A binder for this site on phosphoglycolate phosphatase from Pseudomonadota faced a problem of mixed chemistry. The mostly helical surface offered a little nonpolar area among many charged side chains, and covering a charge is costly unless new partners replace the water around it. The binder was a nanobody, altered by one or two swaps at a time. Every structure and every effect on binding described here was predicted by computer, and none was measured.

The target sequence was: MLNIAEYKTIVFDCDGVVLDSNVVKTEAYFRTAKRLGVTDAQAQALVDYHVRLGGISRYHKFDWYLREVLKQPVTKEAIQVWLDTFAGELEEGLMACAMADGLEALKAKTPDAPWMILSGGDQQEIRDLFHKRTLPSGEVLANLFAGGLFGSPDNKDEVLAREKASGHLRLPALFLGDSKYDHEAATNAGLDFVFLSDWTEVADWKAYCEENNIQVLPAIASLLNVK

The starting nanobody was: QVQLVESGGGLVQPRGSLRLSCAASGFTISTAVMSWYRQAPGKEREMVSTIIVSSGRTNYSDSVKGRFTISRDNAKNTVYLHMNSLKPEDTAVYYCNAIRGGKKPWGQGTQVTVSS

In silico complex, binder last:
Amino acid sequence: MLNIAEYKTIVFDCDGVVLDSNVVKTEAYFRTAKRLGVTDAQAQALVDYHVRLGGISRYHKFDWYLREVLKQPVTKEAIQVWLDTFAGELEEGLMACAMADGLEALKAKTPDAPWMILSGGDQQEIRDLFHKRTLPSGEVLANLFAGGLFGSPDNKDEVLAREKASGHLRLPALFLGDSKYDHEAATNAGLDFVFLSDWTEVADWKAYCEENNIQVLPAIASLLNVK
Amino acid sequence: QVQLVESGGGLVQPRGSLRLSCAASGFTISTAVMSWYRQAPGKEREMVSTIIVSSGRTNYSDSVKGRFTISRDNAKNTVYLHMNSLKPEDTAVYYCNAIRGGKKPWGQGTQVTVSS
Repeated sequence: MLNIAEYKTIVFDCDGVVLDSNVVKTEAYFRTAKRLGVTDAQAQALVDYHVRLGGISRYHKFDWYLREVLKQPVTKEAIQVWLDTFAGELEEGLMACAMADGLEALKAKTPDAPWMILSGGDQQEIRDLFHKRTLPSGEVLANLFAGGLFGSPDNKDEVLAREKASGHLRLPALFLGDSKYDHEAATNAGLDFVFLSDWTEVADWKAYCEENNIQVLPAIASLLNVK
Repeated sequence: QVQLVESGGGLVQPRGSLRLSCAASGFTISTAVMSWYRQAPGKEREMVSTIIVSSGRTNYSDSVKGRFTISRDNAKNTVYLHMNSLKPEDTAVYYCNAIRGGKKPWGQGTQVTVSS
């Protein structure tokens, strides 16, 4: 069984794990596309691509969208319009979405393990957000993550390999995620993995976790009840 | 300091016209995505029109297509919404919004009331 206190590093995905932000991003993709003048069907195609391709950066999704759906020139300027619009559509939702219960209590149970965030989202956006959001205690959310806040353009495999090589990520380590890519990245890096199910958008997560013998818990607060 | 200031709202008769202005300060609109939103009492804020200022490309919600025109004047750092054929359902507070560099500042809003 899981023994949270034995881990030397704990890695958290952000969306669907620390923040209830999967729906915020899904809605922001739709609103961005609609603001920029596409049909409902085209806006839905972007949302569907985003949901299907968890872990892929927004840059790659907009590159694909412009090229394959909208059939428009893929220039830095065009992509920047989409990136800026999406970031703007996200702001209110990211500030307002629910934060996982039990973060501070879990930190108290893992005093010797630095925590780190490893997200598919934009790194600077996550860093800014975590320095603005506050915990029930009034402390800044970023203060829980002494191991760092990481996101795109770096992919999760690259960050895990780099932080292991530098010694900042020490095994045994645990990855808490809500996606298939989180599981794959954790496995490739030799981390233990727990799937958090309450906020996941993975439609077939039950079958996937069973087929891969993945431990499932509802949320971060569930870890308070393990050894 | 980034600021958007709307003007031009007021009371108008049905089938009348109004022109709203949104003056930007603290940034240039030339690289922004500029939009008009509106909020009627008890309803959510909804997009009315958008202009990608760099290209001049515009779009409109279905409810205003053919009646409203968004435009820009880069020299005055201002965006306009020319509203024709106004209906009572166009009654709302109209807000200017900009997106530039991932920030989304809002104006204070200007009231448009179309008498029934």

Residues are numbered sequentially along each chain, without an antibody numbering scheme. At the start, the binder's CDR2 loop placed T50 against target R35 and I52 against target L36 and V81, while binder N59 hydrogen-bonded to the backbone of target R35. In CDR3, N97 hydrogen-bonded to that same arginine, I99 lay across target R35, D84, T85 and G88, and K104 formed a salt bridge with target E89.

Trial 1 made two swaps in CDR2, I52A and N59F, and the modelled interaction got stronger. The small alanine kept the contact with target V81 but no longer reached L36. The phenylalanine gave up the asparagine's backbone hydrogen bond and its contact with target G37, and settled on L36 and V81 instead. The pose also shifted: binder M47 met target R35, binder V53 met target D84, binder I99 traded target D84 and T85 for E89, and binder K104 left target G88. Shrinking one side chain may have let an aromatic ring cover the nonpolar patch, but neither swap was tested alone. Both were carried forward.

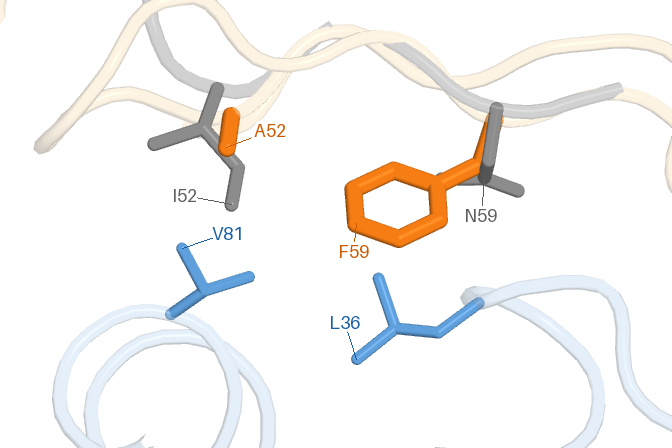
I52A and N59F beside target L36 and V81, with the old binder laid onto the new pose, old side chains in gray, new ones in orange and target residues in blue. Here and below, any dashes link polar atoms that lie close in one sampled model; a bond that most other predictions lack is treated as absent in the text.

Trial 2 tried F59L in CDR2, and the variant ranked far lower than the best design so far. F59 had rested on target L36 and V81, whereas the leucine variant could not be placed reliably, leaving no new contacts to inspect. Leucine is also hydrophobic, so the size or flat face of the ring probably mattered. F59 stayed.

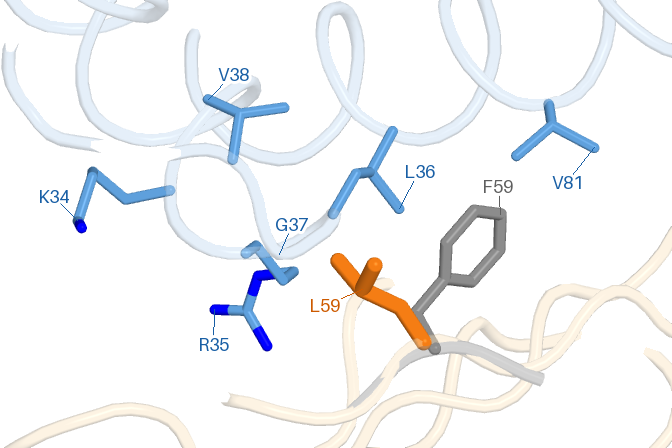
F59L with target K34, R35, L36, G37, V38 and V81, the variant laid onto the earlier design's pose.

With V33L in CDR1, the swap in trial 3, predicted affinity decreased sharply. The valine had only grazed target R35 and T85, yet with leucine no dependable pose emerged. Leucine branches one carbon farther from the backbone than valine does, and that shape may have fitted poorly here. The swap was dropped.

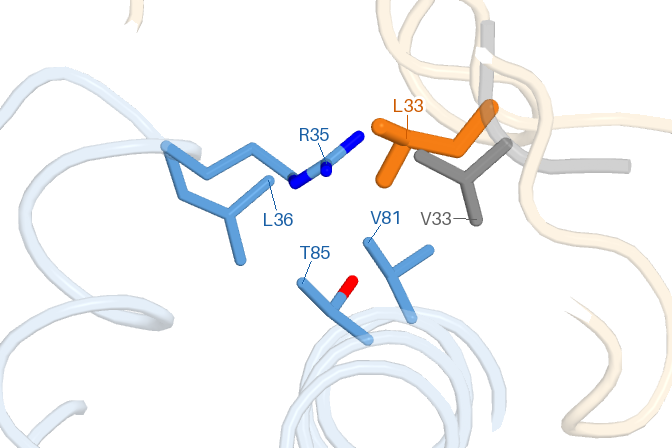
V33L near target R35, L36, V81 and T85.

Trial 4 introduced G102A in CDR3, and the design was predicted to bind much more weakly. The glycine's backbone had hydrogen-bonded to target E91, and with alanine the binder's placement became uncertain. Glycine allows backbone angles and close approaches that other residues resist, so even a methyl group could have disturbed the loop. The glycine was retained.

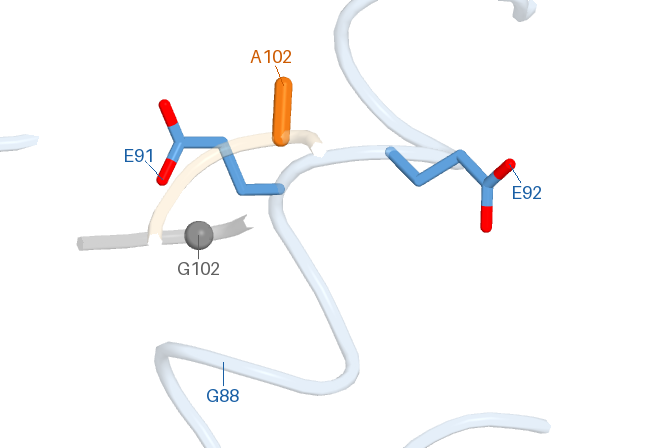
G102A near target G88, E91 and E92.

Trial 5, S54N in CDR2, left predicted affinity about the same. The serine had brushed target E77, Q80, V81 and D84, and the asparagine made no lasting contact. Such light contacts apparently contributed little, and the swap was not kept.

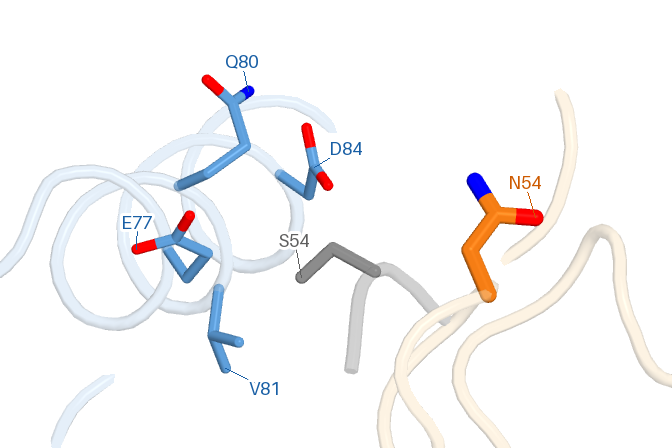
S54N near target E77, Q80, V81 and D84.

In trial 6 the swap was R57I, also in CDR2, and the design ranked higher. The arginine had only skimmed target Q72, while the isoleucine sat against target E77. Elsewhere, binder I99 regained target T85 and binder V53 lost target D84. A hydrophobic residue beside a glutamate can look odd, but glutamate has two methylene groups beneath its charge, and these may have offered a surface for a compact side chain. R57I joined I52A and N59F in the best design so far.

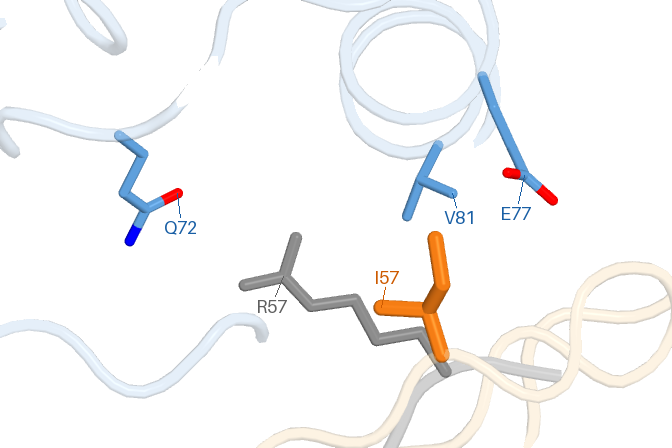
R57I near target Q72, E77 and V81.

Trial 7 paired G102Q with K104R in CDR3, and the modelled interaction got much weaker. By this stage G102 lay only lightly against target G88 and E91, while K104 held its salt bridge to target E89 near the like charge of target R31. The variant gave no trustworthy pose. Losing the glycine could have been enough, as G102A suggested, so the effect of the arginine remained unknown. Neither swap was kept.

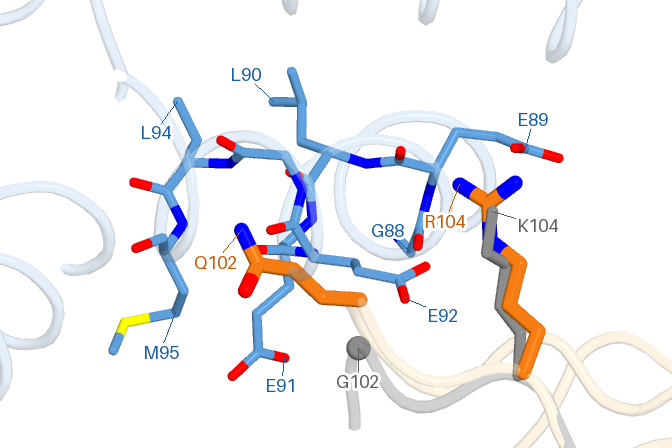
G102Q and K104R with the target stretch from G88 to M95, the variant laid onto the earlier design's pose.

Trial 8 combined V33E in CDR1 with T50Y in CDR2 and ranked far lower. Binder V33 had been in marginal contact with target R35 and T85, and binder T50 now had a hydrogen bond to the backbone of R35. After the swaps, the complex could not be modelled with confidence. A glutamate might in principle pair with that arginine, but it could also be stranded away from water, and tyrosine needs far more room than threonine. Either swap could have been responsible, and both were discarded.

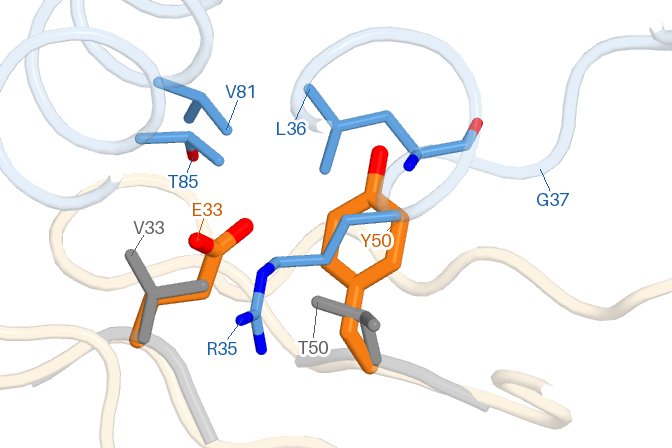
V33E and T50Y with target R35, L36, G37, V81 and T85, the variant laid onto the earlier design's pose.

Trial 9 made the single CDR2 swap T50V, and predicted affinity decreased greatly. Valine has nearly the shape of threonine, with a methyl group in place of the hydroxyl. No reliable pose remained, but this close comparison suggested that the hydroxyl mattered, most likely through the hydrogen bond to the backbone of target R35. T50 stayed.

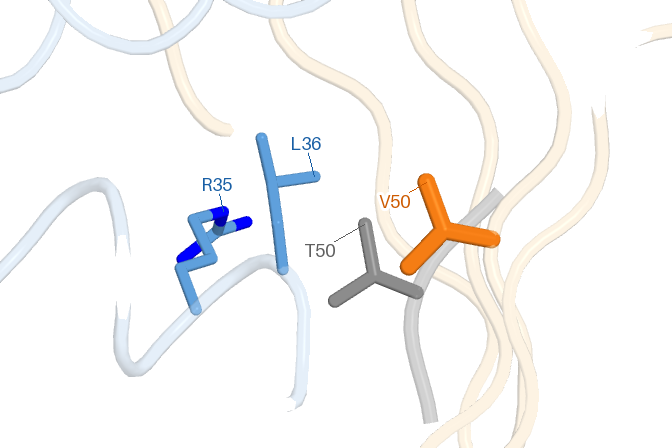
T50V near target R35 and L36.

Trial 10 brought F59Y in CDR2 together with I99T in CDR3, and the variant was predicted to bind far more weakly. F59 had covered target L36 and V81, and I99 had spanned target R35, T85, G88 and E89. Each swap put a hydroxyl into a nonpolar side chain, and burying one without a partner is costly. That was a plausible cause, but with two changes and no settled pose the loss could not be assigned to either. Both were rejected.

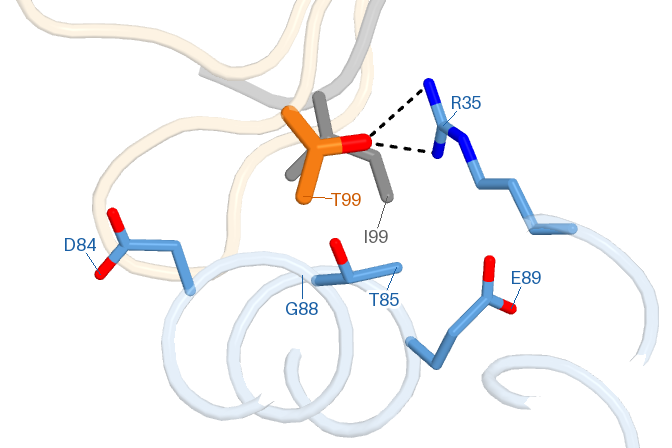
I99T near target R35, D84, T85, G88 and E89.

In trial 11, with S35H in CDR1 and I99L in CDR3, the modelled interaction became far weaker. Binder S35 had hydrogen-bonded to target R35, which I99 also touched, so both swaps altered the surroundings of one arginine. The variant had no well-defined position on the target. Histidine may have crowded the arginine, or leucine's different branching may have spoiled the fit along the helix. Neither was carried forward.

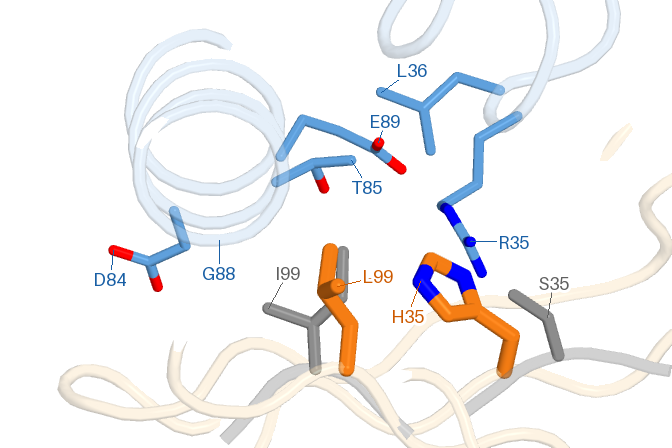
S35H and I99L near target R35, L36, D84, T85, G88 and E89.

Trial 12 tested K103H in CDR3, and the design ranked lower. Neither lysine nor histidine touched the target consistently, so direct contacts did not explain the result. Binder I99 did lose its contact with target T85, which hinted at an indirect effect through the loop. K103 was retained.

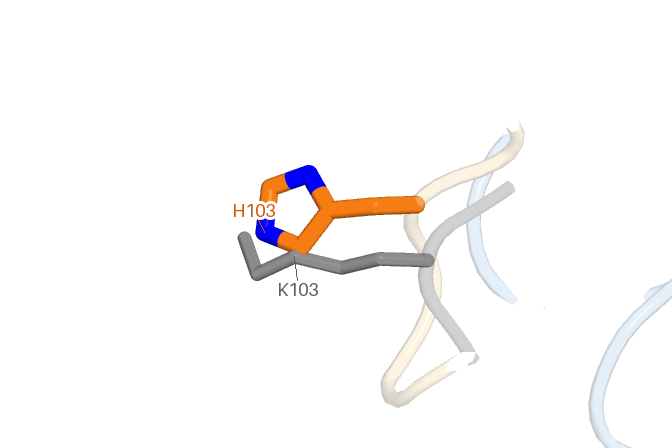
K103H, with no target residue close enough to be drawn.

Trial 13 made the CDR1 swap V33I, and predicted affinity increased. The isoleucine kept the valine's faint contacts with target R35 and T85 and added an equally faint one with V81. Unlike leucine or glutamate, isoleucine shares valine's branch at the beta carbon, so it may have preserved the fit while filling a little more space. Contacts this light could only partly explain the gain. The swap was kept.

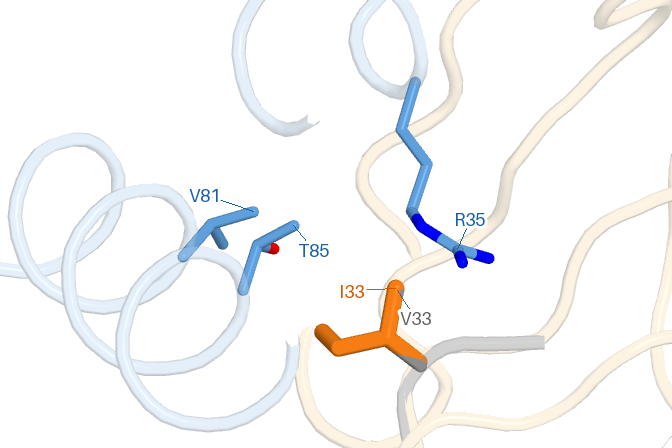
V33I near target R35, V81 and T85.

Trial 14 combined A32S in CDR1 with S55N in CDR2, and the ranking was essentially unchanged. Binder position 32 had no persistent contact before or after. S55 had rested against target E77, whereas the asparagine only brushed E77 and V81, and binder T50 gained a contact with target L36. Small gains and losses may have cancelled, and neither swap was adopted.

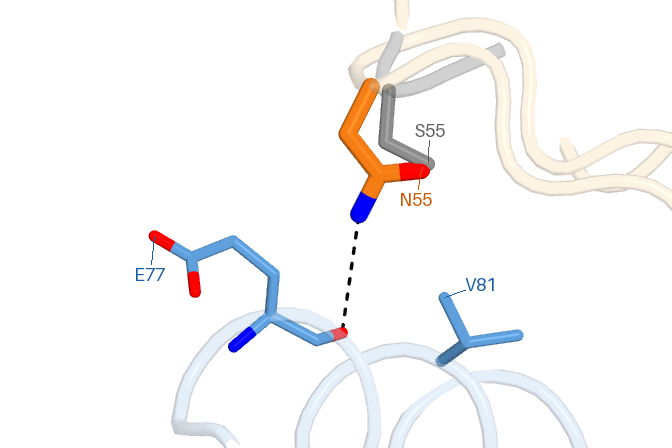
S55N near target E77 and V81.

The best design overall was the one from trial 13, carrying V33I, I52A, R57I and N59F. It ranked far higher than the starting nanobody, and its interface was predicted with confidence.

Its sequence was: QVQLVESGGGLVQPRGSLRLSCAASGFTISTAIMSWYRQAPGKEREMVSTIAVSSGITFYSDSVKGRFTISRDNAKNTVYLHMNSLKPEDTAVYYCNAIRGGKKPWGQGTQVTVSS

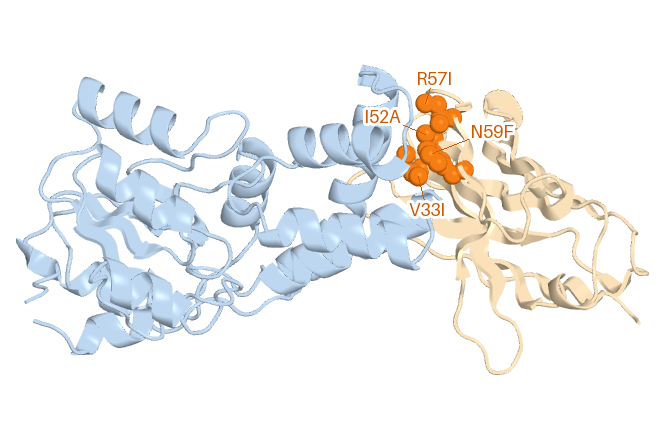
The whole final complex, with the target in pale blue, the binder in pale orange and the side chains that differ from the start as orange spheres.

Taken together, the predictions favored a binder that surrounded target R35 with both hydrogen bonds and nonpolar surface. The binder's small polar S35 and N97 hydrogen-bonded to that residue and T50 to its backbone, while framework Y37 and M47 and CDR3 I99 lay against it. Next to this, they favored a binder phenylalanine at 59, introduced together with a small alanine at 52, over target L36 and V81. Isoleucine suited binder position 33, and also position 57, where it joined S55 against target E77. In CDR3, the favored design kept I99 along the target helix, glycine at 102, lysine at 103 and the salt bridge from K104 to target E89.

The predictions argued against removing the hydroxyl at binder position 50, adding a side chain at 102, placing leucine at 33 or 59 and, less severely, placing histidine at 103. Bulkier residues at 35 and 50, a charge at 33, tyrosine at 59 and replacements at 99 and 104 were disfavored only in pairs, so their individual costs remained uncertain. Modest polar swaps at 32, 54 and 55 made little difference. Within the main contact area, the predictions favored a close match of shape and hydrogen bonding, and a residue of the same chemical class was often not close enough.